Substitutions in a nanobody designed against an Evansella thioredoxin family protein

The starting design was a 124-residue nanobody (VHH) set against a helix-and-loop surface of a thioredoxin family protein from Evansella, whose sequence here may be a single domain. Everything said about structure and binding comes from computational prediction, not measurement. Numbering is sequential along each chain.

Target: MKEIVNKNNMNILLHTTDVPLLLYFYTPMCGTCKMAKGFLEILENIEQTPPIYKLDINLFKEYGELWKIKSVPCLIYYEKKMPLNKLYAFESITNTYEFIHQRK

Starting design: QVQLVESGGSLVQPGGSLRLSCAASGRTFSILEMGWFRQAPGKEREFVAAIIIPSGFLNYADSAKGRFTLSRDNTKNTVYLQMNSLKPDDTAVYYCAALWLIRSSGGLIVKLYWGQGTQVTVSS

The two are predicted to dock like this:
Amino acid sequence: MKEIVNKNNMNILLHTTDVPLLLYFYTPMCGTCKMAKGFLEILENIEQTPPIYKLDINLFKEYGELWKIKSVPCLIYYEKKMPLNKLYAFESITNTYEFIHQRK
Amino acid sequence: QVQLVESGGSLVQPGGSLRLSCAASGRTFSILEMGWFRQAPGKEREFVAAIIIPSGFLNYADSAKGRFTLSRDNTKNTVYLQMNSLKPDDTAVYYCAALWLIRSSGGLIVKLYWGQGTQVTVSS
């Protein structure tokens, strides 16, 4: 997963993308974030998975408020310049896969 | 091609125990994860328990912790869900799920397979 640490790069990405994006918000001190990261590292190699970027929420606190991110880990499905869906419960690779690939 | 066969669903009294099994069959696939989900009438399907096959990592829903144990037969692509201290709220159809990893020329493909379900009813 590519990490975004620069707010200008984040703004450019969100304004210029024509494809769905997956935005993974975490903190370095989050015990459950390691498991969620592991699931996403497996899934990003799967065909038809949208690009996944990881973001330390402490560097992007404005998005916590703007997108109402209640806790980390949080995976945002971003499409058409909007955060369409959020996943907080990384219970299994299966439920994470369904979130990524079955967004009706 | 690939099939999941659940068995072990039954009617049991509150406080009772039940063991579900799920056997996966198919060709030259690498299983990445196997697990159990359940769906009660009028409710959404919910996660119960899963094992990540390469690592052996087990995860349980909060409702299952301390009462349910997921185990695996490493030689047969079979998982078992031991359910103890059953409550009426555990009444549901229990589905086995398997996530299979397939290599292709363009990369990795994942296929998600569901069993047909096995009914568990907890009633006096």
């Amino acid at each position: 997963m590519k990490e975004i640490v620069n707010k200008n790069n984040m703004n450019i990405l969100l304004h210029t993308t024509d494809v769905p994006l997956l935005l993974y918000f975490y903190t370095p001190m989050c015990g459950t974030c390691k498991m969620a990261k592991g699931f996403l590292e497996i899934l990003e190699n799967i065909e038809q998975t949208p690009p996944i970027y990881k973001l330390d929420i402490n560097l992007f606190k404005e998005y916590g408020e703007l997108w109402k991110i209640k806790s980390v880990p949080c995976l945002i499905y971003y499409e058409k310049k909007m955060p369409l869906n959020k996943l907080y419960a990384f219970e299994s690779i299966t439920n994470t896969y369904e979130f990524i690939h079955q967004r009706k | 091609q690939v099939q999941l066969v659940e068995s072990g669903g039954s009617l049991v009294q509150p406080g009772g125990s039940l063991r579900l099994s799920c056997a996966a069959s198919g060709r030259t696939f690498s299983i990445l994860e196997m697990g159990w989900f359940r769906q009660a009438p009028g409710k959404e399907r919910e996660f119960v328990a899963a094992i990540i096959i390469p690592s052996g990592f087990l995860n349980y829903a909060d409702s299952a912790k301390g009462r349910f144990t997921l185990s695996r037969d490493n030689t047969k692509n079979t998982v078992y869900l031991q359910m103890n201290s059953l409550k009426p709220d555990d009444t549901a159809v229990y589905y086995c799920a398997a996530l299979w990893l397939i290599r292709s020329s363009g990369g990795l493909i994942v296929k998600l397979y569901w069993g047909q379900g096995t009914q568990v009813t907890v009633s006096s």

In the starting model, binder Glu33 (CDR1) hydrogen-bonded to target Ile93 and Thr94, while binder Leu32, Ile52 and Phe57 covered target Met35, Phe39, Ile42 and Ile93. Framework Phe37 and Phe47 rested against target Glu91, Ser92 and Thr94, and framework Arg45 formed a salt bridge with target Glu98. CDR3 lay across target Tyr97 and reached the loop bearing Ile46 and Glu47. Each variant was made from the running best, initially this design, and compared with it.

Ile52→Lys/Phe57→Ser, in CDR2, made for a far worse predicted binder. The original residues had covered target Phe39, Ile93 and Met35, and the variant could not be placed reliably. Polar side chains probably suited this hydrophobic patch poorly, although the two effects were not separated.

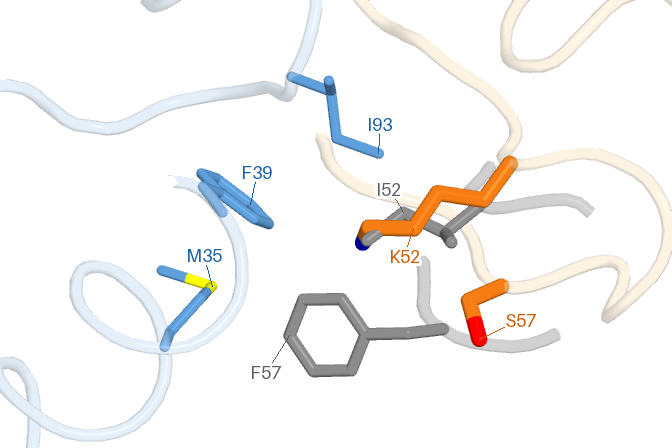
Ile52→Lys/Phe57→Ser with target Met35, Phe39 and Ile93, showing old side chains in gray, new ones in orange and target residues in blue. In every panel, a dashed line is a polar contact in that particular model; the text goes by what most predictions agree on, which may be fewer bonds.

The Leu108→Trp variant, altered in CDR3, was predicted to keep about the same affinity and was not retained. Both residues hydrogen-bonded to target Glu47 backbone to backbone, which may explain the tolerance for a larger side chain.

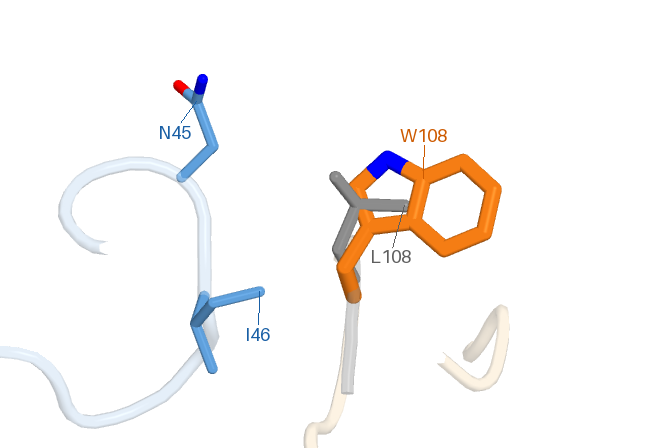
Leu108→Trp with target Asn45 and Ile46.

Glu33→Gln was expected to bind far less tightly. The glutamate had accepted hydrogen bonds from the backbone of target Ile93 and Thr94 and also bonded to the Thr94 side chain, whereas the variant had no dependable pose. These residues begin a helix, where exposed backbone NH groups plausibly favored a carboxylate over a neutral amide.

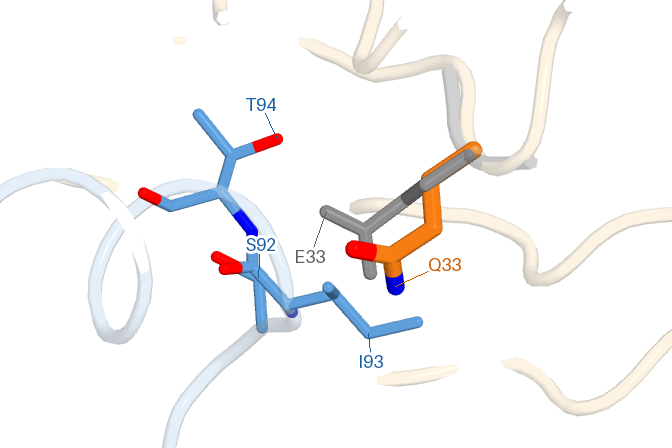
Leu108 aside, Glu33→Gln is shown laid onto the earlier design's pose, with target Ser92, Ile93 and Thr94.

Leu101→Ile, in CDR3, raised the predicted affinity and became the running best. Leucine had grazed target Ile46, and isoleucine made no consistent contact. Elsewhere, binder Leu108 gained a backbone hydrogen bond to target Asn45, while binder Ile52 lost contact with target Phe39. The benefit may have been indirect, through the conformation of CDR3.

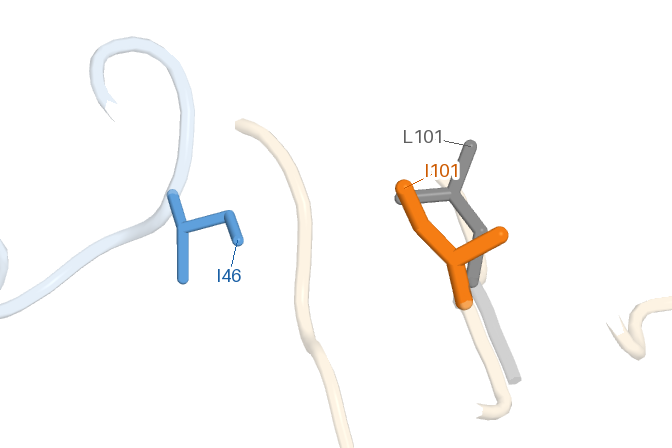
Leu101→Ile with target Ile46.

With Leu112→Thr, predicted binding weakened greatly. This CDR3 leucine had nestled against target Thr94, Tyr97 and Glu98, but threonine engaged only Glu98. Its new hydrogen bond there apparently could not replace the nonpolar contact along the helix.

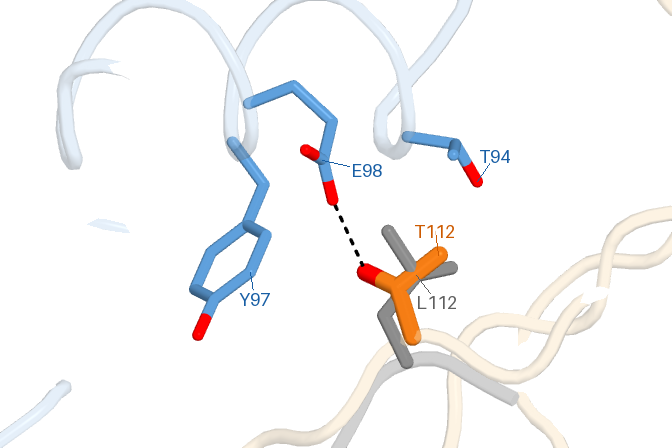
Leu112→Thr with target Thr94, Tyr97 and Glu98.

The computed affinity of the Ala50→Asn/Ser104→Tyr variant decreased sharply. Ala50 (CDR2) had lightly touched target Ser92, and Ser104 (CDR3) target Glu47. Both replacements added bulk, but with no reliable pose the loss could not be traced to either.

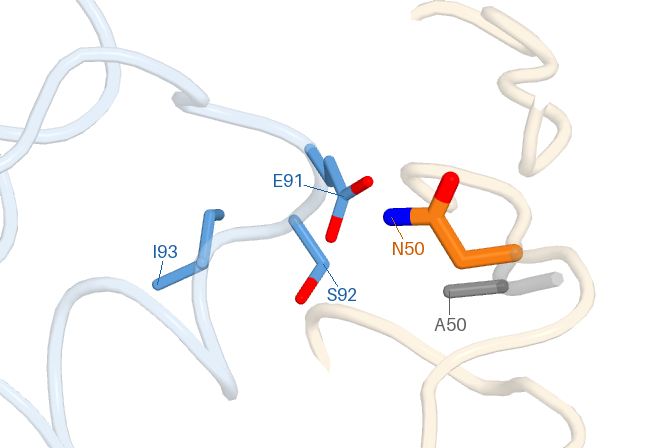
Ala50→Asn with target Glu91, Ser92 and Ile93.

Ala50→Thr/Ile109→Arg made for a better predicted binder and was carried forward. Thr50 sat more closely against target Ser92, while Arg109 (CDR3), like isoleucine, only brushed target Glu47. Binder Arg103 gained a salt bridge to that glutamate and binder Leu32 settled against target Ile42, although binder Asn59 lost its hydrogen bond to the target Glu91 backbone. Added positive charge near Glu47 may have helped, but neither substitution was tested alone.

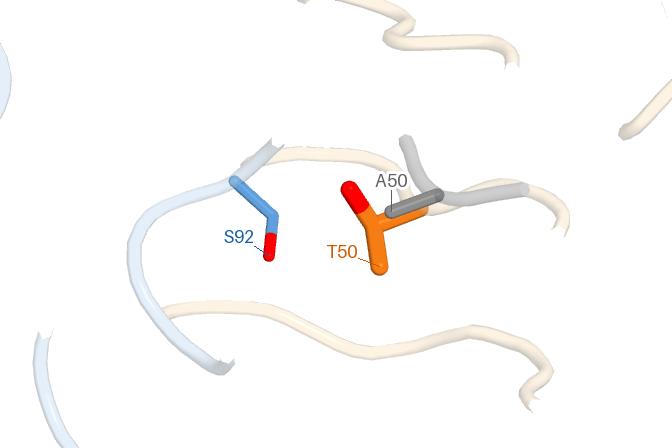
Ala50→Thr with target Ser92.

The Thr50→Ala/Gly107→Lys variant was predicted to gain affinity and became the running best. Whereas Gly107 (CDR3) had scarcely reached target Glu47, lysine lay along target Asn45, Ile46 and Glu47 and hydrogen-bonded to the Glu44 backbone. Its positive charge plausibly suited this acidic helix end. The restored Ala50 eased away from target Ser92, the Asn59 hydrogen bond returned, and binder Ile52 and Phe57 both engaged target Phe39. In this design, binder Arg109 also formed a salt bridge with target Glu47. The contribution of each substitution remained unresolved.

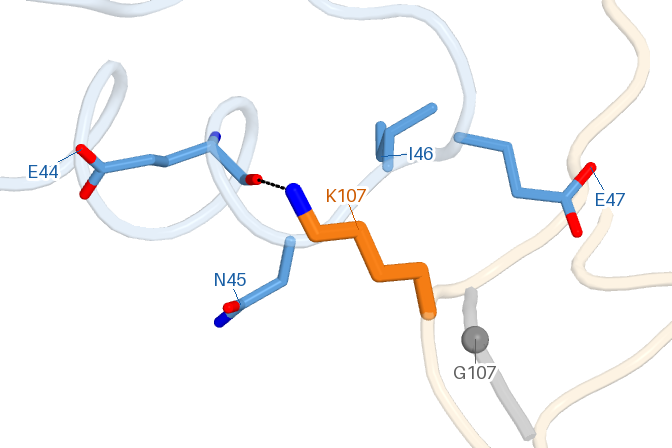
Gly107→Lys with target Glu44, Asn45, Ile46 and Glu47.

Arg109→Leu/Leu112→Thr was expected to bind less tightly. Leu109 could not maintain the salt bridge to target Glu47, and Thr112 only skimmed target Thr94, Tyr97 and Glu98. Given its earlier result, the threonine alone could have accounted for the decline.

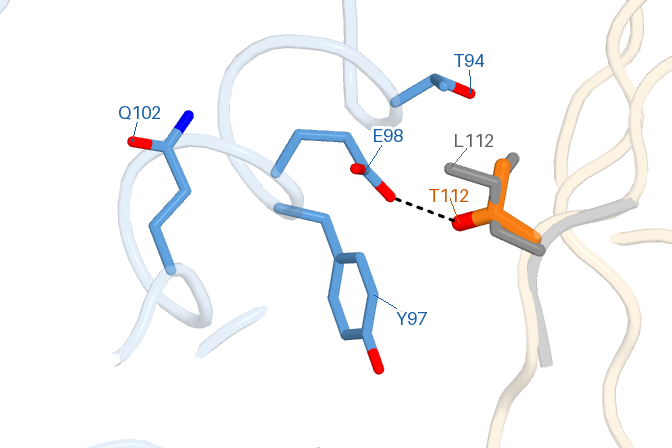
Leu112→Thr with target Thr94, Tyr97, Glu98 and Gln102.

Ala50→Arg lowered the predicted affinity markedly. Alanine had just touched target Ser92, and the arginine variant gave no trustworthy pose. A position that had accommodated threonine probably lacked room for a long, charged side chain.

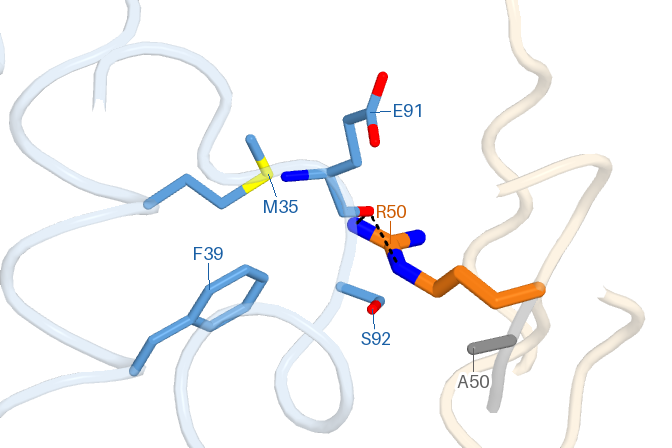
Ala50→Arg with target Met35, Phe39, Glu91 and Ser92.

With Leu32→Val/Lys107→Tyr, modelled binding weakened greatly. The shorter valine no longer reached target Ile42. Tyrosine lost the hydrogen bond to target Glu44 and kept only a glancing contact with Asn45, and the salt bridge from binder Arg103 to target Glu47 disappeared. Either substitution could have been responsible.

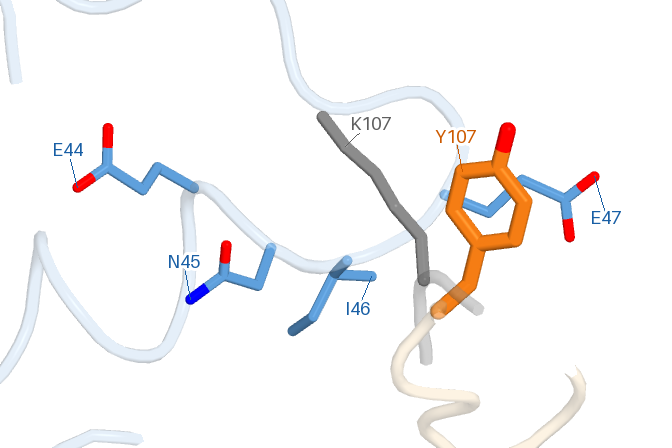
Lys107→Tyr with target Glu44, Asn45, Ile46 and Glu47.

The predicted affinity of the Leu32→Phe/Pro54→Ser variant decreased. Phe32 kept contact with target Ile42 and added Ile93, while position 54 (CDR2) made no lasting contact as either residue. Binder Ile52 and Lys107 lost their contacts with target Phe39 and Ile46, respectively. The larger ring or a more flexible CDR2 may have disturbed the fit.

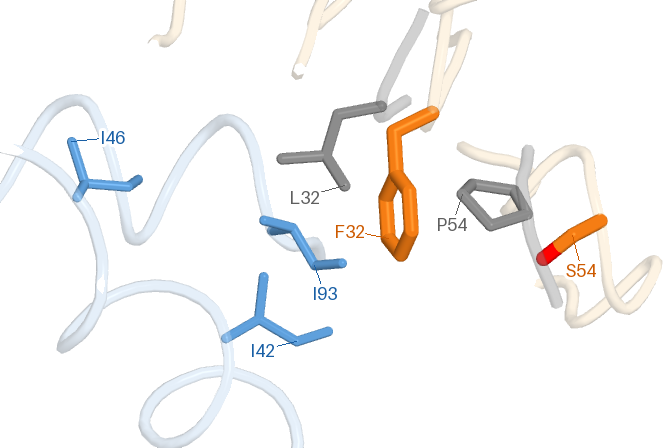
Leu32→Phe/Pro54→Ser with target Ile42, Ile46 and Ile93.

Val110→Ile/Leu112→Asn made for a far worse predicted binder. Ile110 (CDR3) preserved valine's contacts with target Ile46 and Tyr97. Asn112 still met target Tyr97 and hydrogen-bonded to Glu98 but left Thr94, and the salt bridge from binder Arg45 to target Glu98 was lost. By analogy with threonine, the polar residue at 112 was the likelier cause.

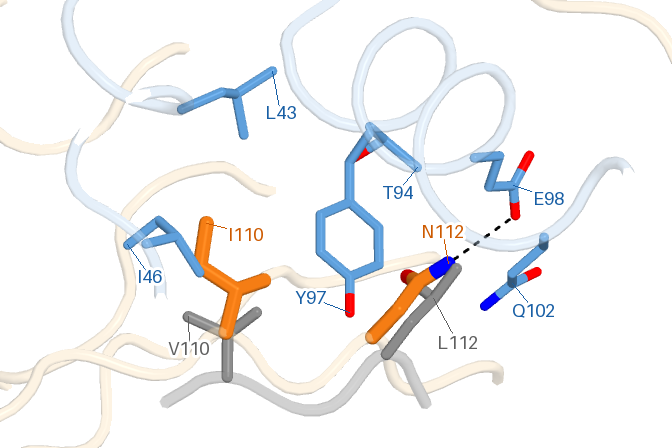
Val110→Ile/Leu112→Asn with target Ile46, Thr94, Tyr97 and Glu98.

The Lys107→Arg/Leu112→Thr variant was predicted to lose affinity. Arginine kept the hydrogen bond to the target Glu44 backbone and added bonds to the backbone of Ile46 and Thr49, but Thr112 again made only faint contact with target Thr94, Tyr97 and Glu98. Any benefit from the arginine may have been masked by the threonine.

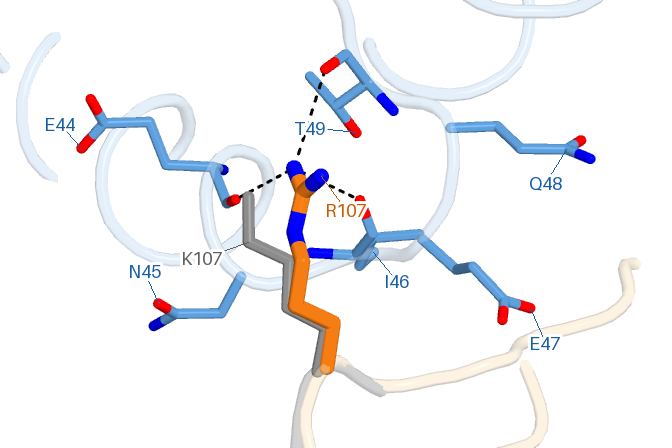
Lys107→Arg with target residues Glu44 to Thr49.

Ala50→Gly/Arg109→Pro was expected to bind far less tightly. Glycine gave up the light contact with target Ser92, and proline removed a salt bridge to target Glu47. Both residues also alter backbone flexibility, so either could have reshaped its loop.

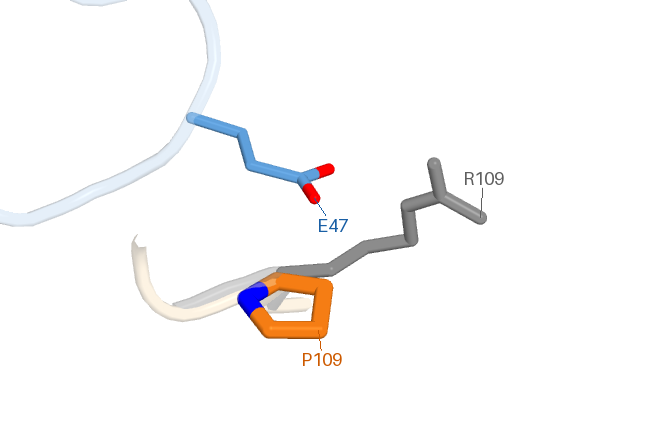
Arg109→Pro with target Glu47.

Arg103→Trp/Leu108→Gln, both in CDR3, lowered the predicted affinity greatly. Tryptophan lost the salt bridge to target Glu47 and found no steady partner. Glutamine kept the backbone hydrogen bonds to target Asn45 and Glu47 but not leucine's contact with Ile46. Binder contacts with target Phe39 and Ile42 also lapsed, and the two substitutions' effects could not be distinguished.

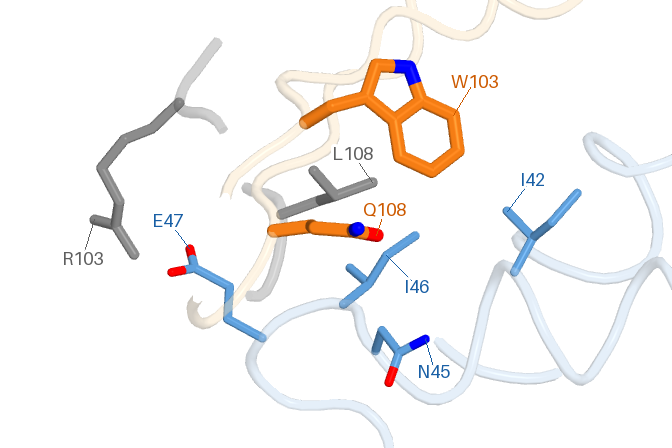
Arg103→Trp/Leu108→Gln with target Ile42, Asn45, Ile46 and Glu47.

The best design overall carried Leu101→Ile/Gly107→Lys/Ile109→Arg, with position 50 back at alanine. It was predicted to bind far better than the starting design, and its interface was modelled with confidence.

Final design: QVQLVESGGSLVQPGGSLRLSCAASGRTFSILEMGWFRQAPGKEREFVAAIIIPSGFLNYADSAKGRFTLSRDNTKNTVYLQMNSLKPDDTAVYYCAALWIIRSSGKLRVKLYWGQGTQVTVSS

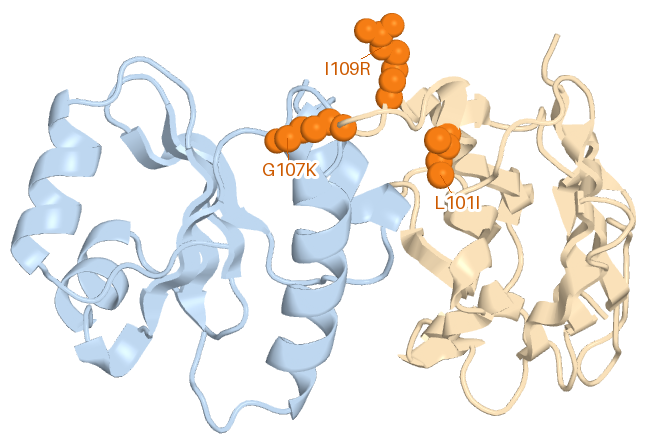
The final complex, with the target in pale blue, the binder in pale orange and side chains that differ from the start as orange spheres.

The predictions favored a binder with glutamate at 33, facing the helix start at target Ile93 and Thr94, and leucine at 112, against target Thr94, Tyr97 and Glu98. Around target Glu44 to Glu47, they favored a basic CDR3, with Arg103, Lys107 and Arg109 accompanying the backbone hydrogen bonds of position 108, and with isoleucine at 101. The best design also kept hydrophobic Leu32, Ile52 and Phe57 over target Met35, Phe39, Ile42 and Ile93, a small residue at 50, and framework Arg45 paired with target Glu98. Support for the basic residues and the hydrophobic patch came from combined substitutions and was therefore less direct. The predictions argued against neutralizing position 33, placing a long side chain at 50, making 52 and 57 polar together, or trading Leu112 for a small polar residue, even one that offered a new hydrogen bond.